The target is a LysM repeat-containing protein from Acidiphilium.

Target sequence: MHLAANWIATMDAAIKNPKSALYDAIIKRTVAHYQLRFGKTPGFPALDWRLFKAQLLVESGGPTNPAWSTRPMQIGNPGDAAYGVLRSGVQGSNLIMSVPLKMDISSKSISTPELNIRAAIAYVFTLAAKFHPAQVIDNPKVKHVKVMPGQSLSSIAAAQHTTIQDLVQENPMAAGVLHPGQVLKFQAAHMAIVIAGWKQITPEFLARWYNGGGYDGFGDPAYAAKLKYVLGKLDS

Starting binder sequence: MSKLNKEVDKLLIRLYDTEDENEQKKILLKIVRKAKAKDLLKTQREMIKIAAINFINPEIKKFVEKMEKY

The predicted pose of the binder on its target:
Amino acid sequence: MHLAANWIATMDAAIKNPKSALYDAIIKRTVAHYQLRFGKTPGFPALDWRLFKAQLLVESGGPTNPAWSTRPMQIGNPGDAAYGVLRSGVQGSNLIMSVPLKMDISSKSISTPELNIRAAIAYVFTLAAKFHPAQVIDNPKVKHVKVMPGQSLSSIAAAQHTTIQDLVQENPMAAGVLHPGQVLKFQAAHMAIVIAGWKQITPEFLARWYNGGGYDGFGDPAYAAKLKYVLGKLDS
Amino acid sequence: MSKLNKEVDKLLIRLYDTEDENEQKKILLKIVRKAKAKDLLKTQREMIKIAAINFINPEIKKFVEKMEKY
């Protein structure tokens, strides 16, 4: 991918500017938080805090750009889906965010650089997580219920405080047709959401999911190349 | 016995039985196109909400938002 000469000059100046280090401690601490919480979970990605610094520089345009002092990671800009996801706790973000982050997002301006950076990194991990339903047995005592006319698996599960999954697992023929008078065995249960795995957090991942919203061909086609360029400069 | 509710139950059982994310998305889209959010039972709404978590899709997102009202 060919990068524009004026963009390269802008990034080279930004990287050399001593103010580019202003948020390094915030990035390092935020990344360390996720390493501590999730680092032993299956498939947790290898983390390089400098990738997030590269993202900060690409997103903000660097220390002399107005975004640097407001929304350096672009969370909360018009058309940004991430802020709504984090504020509402949807798409699994409520399982990723710390309690302090949730409180700050609901009570403080997202145009605060420290909060903007913390929110962006939380959103990256929200995008990286692979969420999976898990059945939780609430009481191991086996119970029985008689199917009444008009009932479905979903209505029985609601009434008996169990799941369709438990009903089918314990009564395999119930996946087909329910018959009035049929006796089903079950345990009290509910469905929860767990983090079952992770995608790698690479420049290509950030280009597709953070910049591109998860769609092919959306966003800046040079985003991954820009991140790699800045990363290479941060090494030197 | 609601024919739609039983059909939605069967689709949800199939959705939860497969490990194929493309098939999961296809089944979920079929449910959101066939059903009205107001007509679903609590158990069905919970299963749809959980199944939707891994998919970025405007049609699914809009349906989940409607379900939150009921």
């Amino acid at each position: 991918m060919h990068l524009a000469a004026n963009w390269i000059a802008t990034m080279d100046a930004a990287i050399k500017n001593p103010k580019s280090a202003l948020y390094d401690a915030i990035i390092k601490r935020t990344v360390a938080h996720y390493q501590l919480r999730f680092g032993k979970t299956p498939g947790f990605p290898a983390l390089d805090w400098r990738l997030f610094k590269a993202q900060l520089l690409v997103e903000s345009g660097g220390p002399t750009n107005p975004a640097w002092s407001t929304r350096p990671m672009q969370i909360g800009n018009p058309g940004d889906a991430a802020y709504g996801v984090l504020r509402s706790g949807v798409q699994g973000s409520n399982l990723i965010m710390s309690v302090p982050l949730k409180m700050d997002i609901s009570s403080k301006s997202i145009s605060t650089p420290e909060l903007n950076i913390r929110a962006a990194i939380a959103y990256v991990f929200t995008l990286a997580a692979k969420f999976h339903p898990a059945q939780v047995i609430d009481n191991p005592k086996v119970k029985h219920v008689k199917v009444m006319p008009g009932q479905s698996l979903s209505s029985i599960a609601a009434a008996q405080h169990t799941t369709i999954q438990d009903l089918v697992q314990e009564n395999p023929m119930a996946a087909g047709v329910l018959h009035p008078g049929q006796v089903l065995k079950f345990q009290a249960a509910h469905m929860a959401i767990v983090i079952a795995g992770w995608k790698q957090i690479t420049p290509e991942f950030l280009a597709r999911w953070y910049n591109g919203g998860g769609y092919d061909g959306f966003g800046d086609p040079a985003y991954a190349a820009k991140l790699k360029y800045v990363l290479g400069k941060l090494d030197s | 016995m609601s024919k739609l509710n039983k059909e939605v139950d069967k689709l949800l059982i199939r959705l939860y039985d497969t490990e194929d994310e493309n098939e999961q998305k296809k089944i979920l889209l079929k449910i959101v196109r066939k059903a009205k959010a107001k007509d679903l039972l609590k158990t069905q709404r919970e299963m749809i909400k959980i199944a939707a978590i891994n998919f970025i899709n405007p049609e699914i997102k809009k349906f989940v938002e409607k379900m939150e009202k009921y």

All structures and binding effects described here are computed predictions, not measurements.

## Trial 1

What does p.Met1Tyr + p.Asp9Leu + p.Thr43Leu do to the starting binder? Met1 touches target Gly150, Asp9 hydrogen-bonds to target Leu153 and Ser154, and Thr43 bonds to the target backbone at Ser154 and Ala158.

Prediction: Binding is greatly reduced, and no reliable pose emerges. Leucine side chains cannot hydrogen-bond, so a polar anchor is probably lost. The starting design stays.

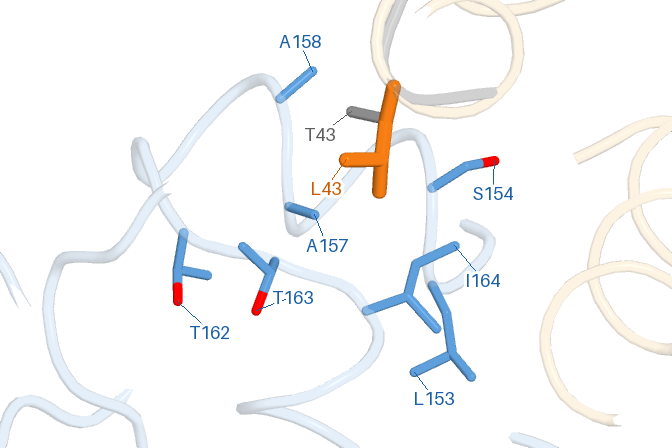
p.Thr43Leu overlaid on the earlier pose near target Ser154 and Ala158, with the old side chain gray, the new orange and target residues blue. Only one of the repeated predictions is pictured each time, with dashes for its possible hydrogen bonds; only those that persist from model to model count as bonds in the text.

## Trial 2

How does p.Tyr16Phe + p.Met47Glu + p.Ile53Tyr fare? Tyr16 rests on target Pro133, Gln165 and Met191, Met47 on target Ile164, and Ile53 on target Gln91, Gly92, Phe131 and Ile193.

Prediction: Binding is improved, making this the best design so far. Phe16 keeps the same partners, Glu47 hydrogen-bonds to target Gln165 and the Ile164 backbone, and Tyr53 bonds to the target's Gly92 backbone. The added bonds may help, though no single change can be credited.

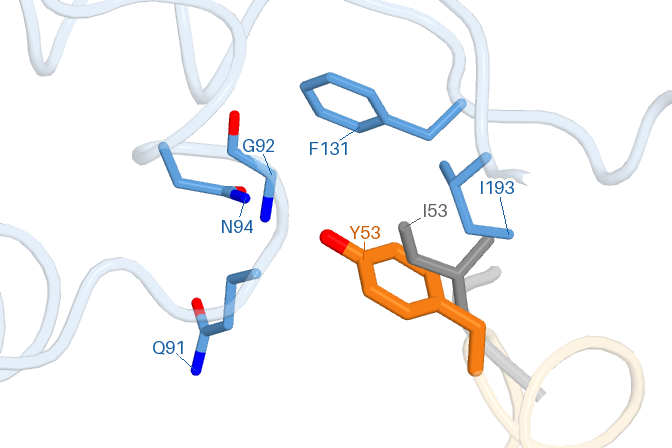
p.Ile53Tyr beside target Gly92, Phe131 and Ile193.

## Trial 3

What follows from p.Lys10Glu + p.Glu47Asp? Lys10 only grazes target Ala175 and Gly176, while Glu47 bonds to target Ile164 and Gln165.

Prediction: The pair sharply diminishes binding and leaves the pose uncertain. The shorter aspartate may fall short of those partners, stranding a charge, although the charge reversal at binder position 10 could contribute.

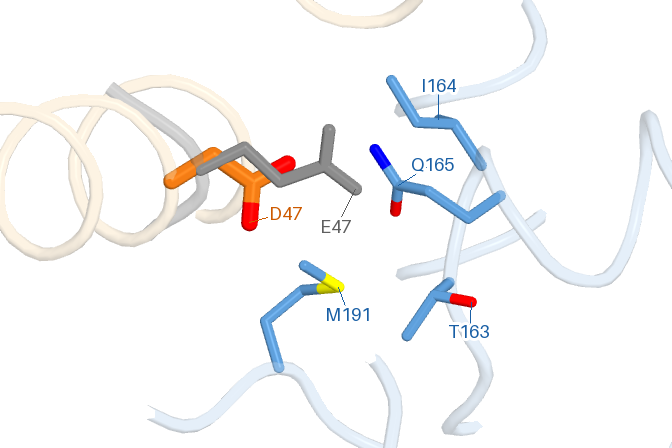
p.Glu47Asp beside target Ile164, Gln165 and Met191.

## Trial 4

What about p.Asp9Gln + p.Lys10Gln + p.Phe16Lys? Asp9 bonds to target Ser154, Lys10 brushes target Ala175 and Gly176, and Phe16 lies against target Pro133, Gln165 and Met191.

Prediction: Binding is much reduced, with no dependable complex. Glutamine may be too long for Asp9's site, and lysine brings charge to a largely nonpolar patch.

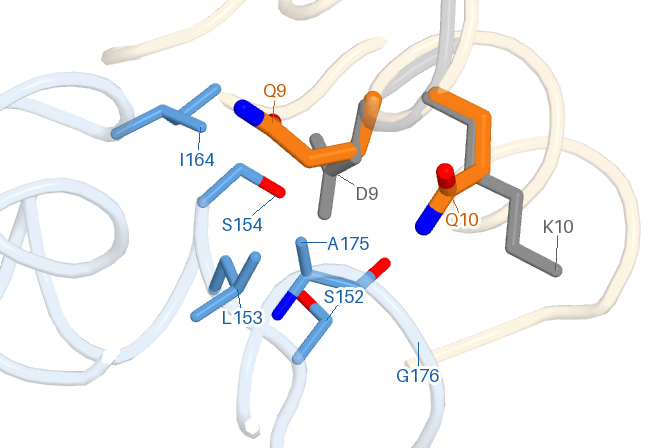
p.Asp9Gln + p.Lys10Gln overlaid on the earlier pose near target Ser154 and Ala175.

## Trial 5

What is the effect of p.Ile13Arg + p.Ile50His? Ile13 contacts target Ile164 and Val168, and Ile50 contacts target Pro133, Met191, Ala192 and Ile193.

Prediction: These changes greatly diminish binding, and the binder finds no convincing placement. Both put larger, polar groups against hydrophobic surfaces, which probably cannot make up for the water those groups must shed.

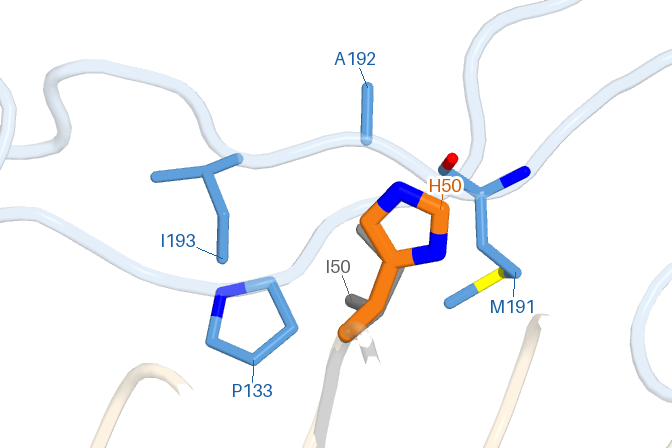
p.Ile50His overlaid on the earlier pose near target Pro133, Met191 and Ile193.

## Trial 6

How does the binder respond to p.Asp9Asn + p.Ile13Gln? Asp9 bonds to the side chain and backbone of target Ser154, and Ile13 sits on target Ile164 and Val168.

Prediction: Binding is steeply reduced and the pose is unreliable. Asparagine keeps aspartate's size but loses the charge that attracts backbone NH groups, while glutamine is polar for its neighbours. Either could be responsible.

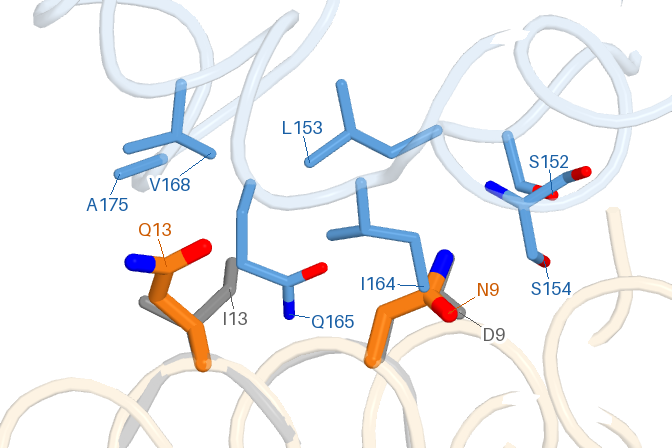
p.Asp9Asn + p.Ile13Gln overlaid on the earlier pose near target Ser154, Ile164 and Val168.

## Trial 7

What happens with p.Phe16Ile + p.Thr43Asp? Phe16 covers target Pro133, Gln165 and Met191, and Thr43 nestles against target Ser154, Ala157 and Ile164.

Prediction: Binding is heavily reduced, without a trustworthy pose. Isoleucine lacks the flat ring, and aspartate may be repelled by backbone carbonyls that can accept a bond from threonine's hydroxyl.

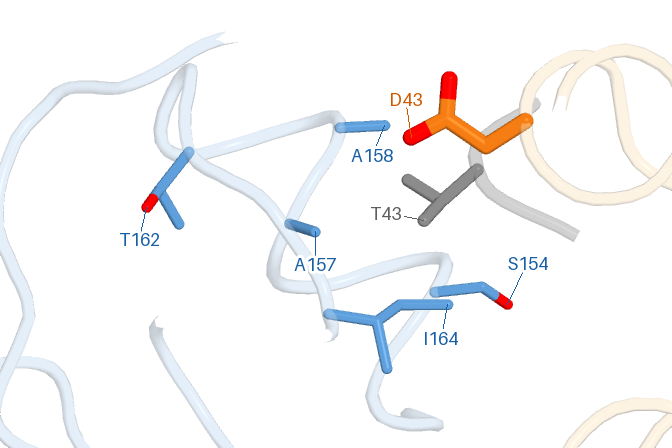
p.Thr43Asp beside target Ser154, Ala157 and Ala158.

## Trial 8

Where does p.Phe16His + p.Tyr53Glu lead? Phe16 meets target Pro133, Gln165 and Met191, while Tyr53 touches target Ile193 and bonds to the target's Gly92 backbone.

Prediction: Binding is reduced. His16 retains those contacts and adds a backbone hydrogen bond to target His132, while Glu53 keeps only the Ile193 contact. Greater polarity on hydrophobic patches may outweigh the new bonding.

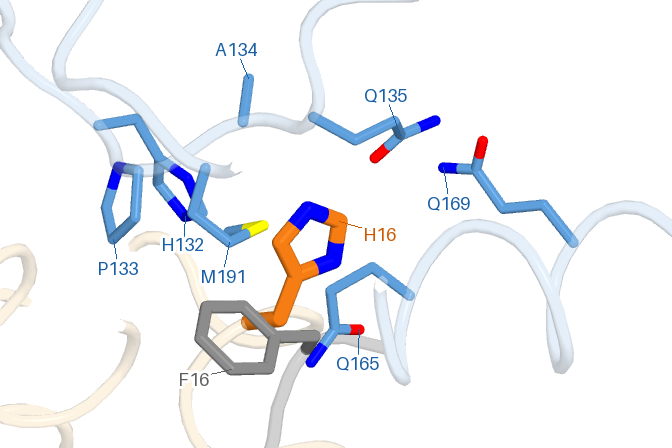
p.Phe16His beside target His132, Pro133, Gln165 and Met191.

## Trial 9

What comes of p.Lys10Pro + p.Ile13Ala + p.Phe16Tyr in the binder's first helix? Lys10 skims target Ala175 and Gly176, Ile13 contacts target Ile164 and Val168, and Phe16 contacts target Pro133, Gln165 and Met191.

Prediction: The combination strongly diminishes binding, and no clear pose forms. Proline may disrupt the helix and alanine may leave a cavity. Tyr16 is less suspect, since the starting design carries it.

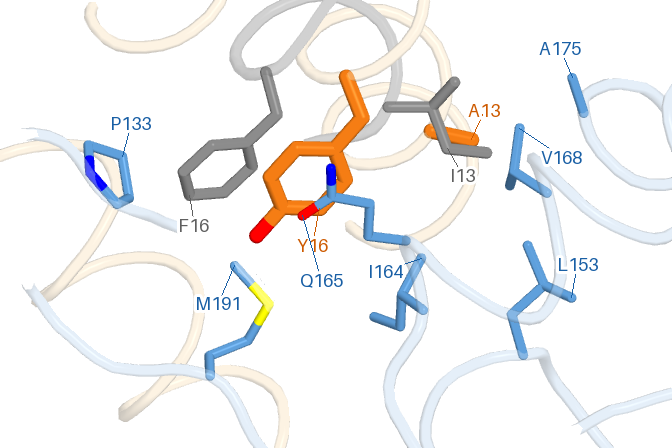
p.Phe16Tyr + p.Ile13Ala beside target Pro133, Ile164, Val168 and Met191.

## Trial 10

How does p.Gln44His + p.Tyr53Ile turn out? Gln44 hydrogen-bonds to target Ser154, and Tyr53 engages target Gly92 and Ile193.

Prediction: Binding is greatly reduced, with the placement in doubt. Ile53 fits in the starting design, so suspicion falls on His44, whose rigid ring may not reproduce glutamine's bond.

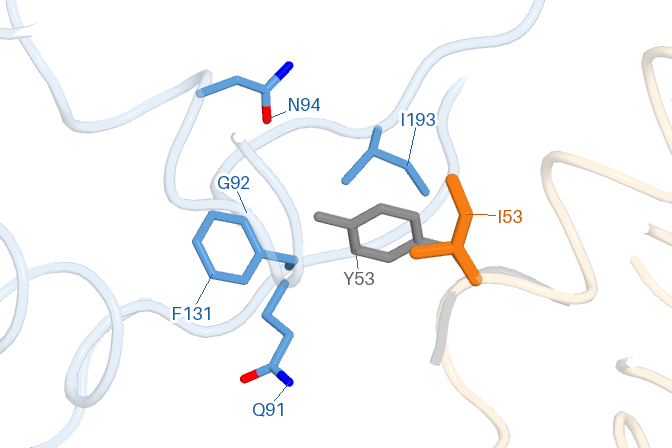
p.Tyr53Ile overlaid on the earlier pose near target Gly92, Phe131 and Ile193.

## Trial 11

What does p.Ser2Lys + p.Ile50Val bring? Ser2 has no lasting target contact, and Ile50 lies on target Pro133, Met191, Ala192 and Ile193.

Prediction: The pair boosts binding and replaces the Trial 2 design as the best design so far. Lys2 stays clear of the target, Val50 keeps its contacts except Ile193, and Asp9 regains a bond to the target's Leu153 backbone. The smaller valine may let the binder settle better, but the contacts give no clear explanation.

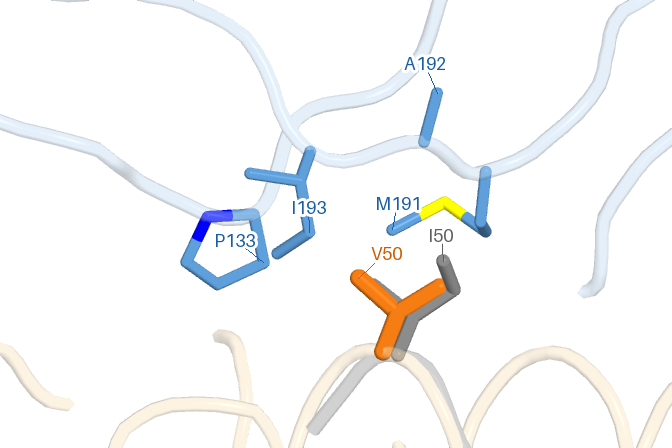
p.Ile50Val beside target Pro133, Met191, Ala192 and Ile193.

## Trial 12

What results from p.Asn5Gln + p.Tyr53Lys? Asn5 hydrogen-bonds to target Ser152 and Ser154, while Tyr53 now engages target Gly92, Phe131 and Ile193.

Prediction: Binding is sharply reduced. Gln5 loses steady contact, Lys53 touches only target Ile193, and Asp9 gives up its bond to target Leu153. New binder bonds to target His132 apparently cannot offset the weakening of both sites.

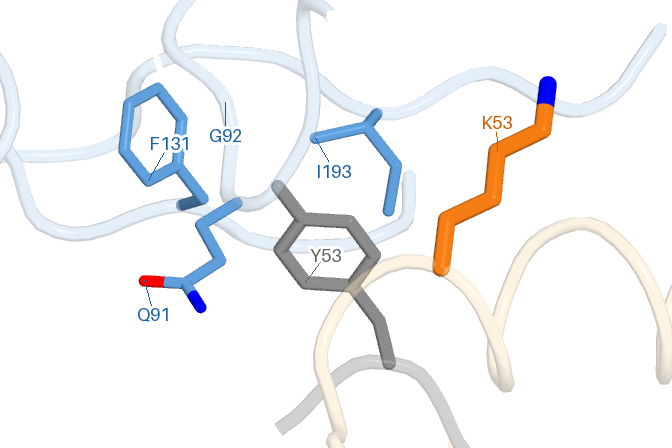
p.Tyr53Lys beside target Gly92, Phe131 and Ile193.

## Trial 13

How does p.Thr43Tyr + p.Tyr53Ser perform? Thr43 bonds to the target's Ser154 backbone beside Ala157 and Ala158, and Tyr53 contacts target Gly92, Phe131 and Ile193.

Prediction: Together they greatly diminish binding, leaving no credible pose. Tyrosine probably crowds threonine's niche, while serine offers little hydrophobic surface.

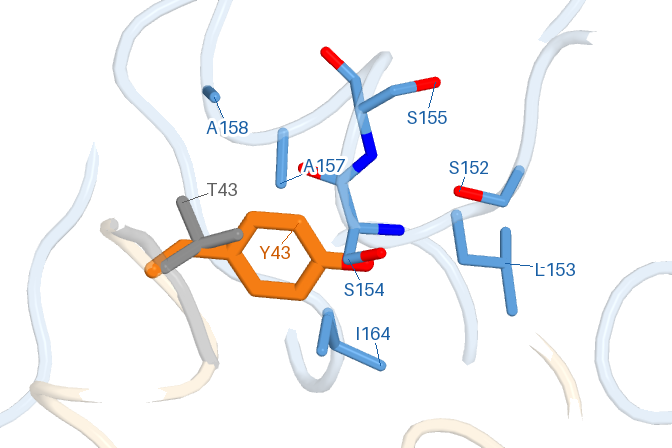
p.Thr43Tyr overlaid on the earlier pose near target Ser154, Ala157 and Ala158.

## Trial 14

What happens with p.Leu12Ile + p.Tyr53Ile? Leu12 hardly reaches target Ile164 and Gln165, and Tyr53 bonds to target Gly92 while leaning on Phe131 and Ile193.

Prediction: Binding is improved, and this becomes the best design so far. Ile12 settles against target Ile164, Ile53 contacts target Gln91, Phe131 and Ile193, and binder Ile56 engages target Gly214 and Tyr215. Better packing seems to outweigh the lost Gly92 bond. The result also strengthens the case against His44 in Trial 10.

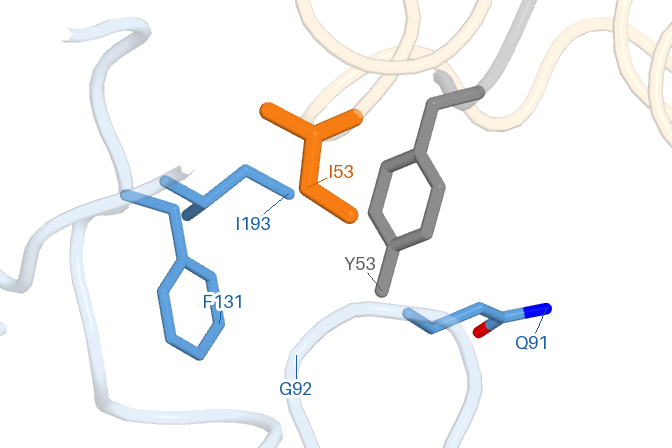
p.Tyr53Ile beside target Gln91, Phe131 and Ile193.

## Trial 15

What is the effect of p.Glu19Asp + p.Thr43His? Glu19 makes no persistent target contact, while Thr43 sits against target Ser154, Ala157 and Ala158.

Prediction: Binding is much reduced and no pose is dependable. Histidine is the likelier cause, as its ring may not fit so close to the target helix.

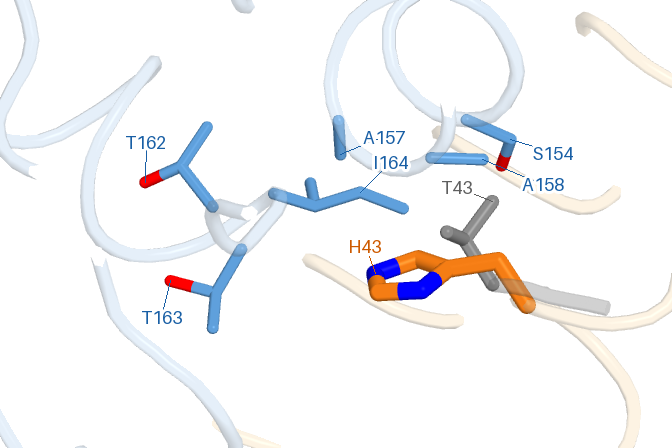
p.Thr43His beside target Ser154, Ala157 and Ala158.

## Trial 16

What about p.Gln24Lys + p.Thr43His? Gln24 has no regular target partner, and Thr43 bonds to the target's Ser154 backbone.

Prediction: Binding is again greatly reduced, with an uncertain pose. The same result with a different companion change points to His43.

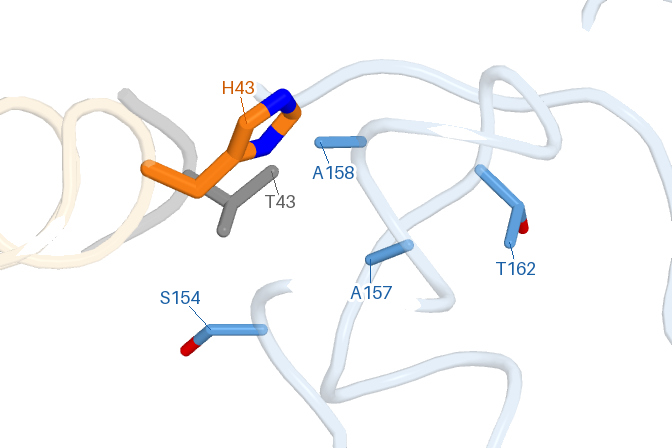
p.Thr43His beside target Ser154, Ala158 and Thr162.

## What the predictions favor

The best design overall comes from Trial 14 and carries p.Ser2Lys + p.Leu12Ile + p.Tyr16Phe + p.Met47Glu + p.Ile50Val, with position 53 back to isoleucine. Its predicted binding is greatly improved over the start, and its interface is modelled with confidence.

Final sequence: MKKLNKEVDKLIIRLFDTEDENEQKKILLKIVRKAKAKDLLKTQREEIKVAAINFINPEIKKFVEKMEKY

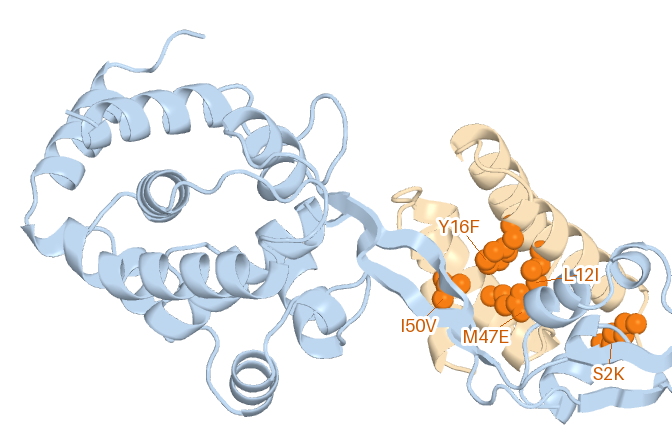
The final complex, with the target pale blue, the binder pale orange and side chains differing from the start as orange spheres.

The predictions favor a polar anchor around target Ser154, made of binder Asn5, Asp9, Thr43 and Gln44. Every variant altering one of these fares much worse, though always alongside other changes. Binder position 47 appears to suit glutamate, long enough to bond to target Gln165 and the Ile164 backbone.

Elsewhere they favor hydrophobic binder side chains: isoleucines at 12 and 13 against target Ile164, phenylalanine at 16 and a compact valine at 50 over target Pro133 and Met191, isoleucine at 53 against target Phe131 and Ile193, and Ile56 beside target Tyr215.

They argue against bulk or charge at binder position 43, aspartate at 47, proline within the first helix, and charged or strongly polar side chains at 13, 16, 50 and 53.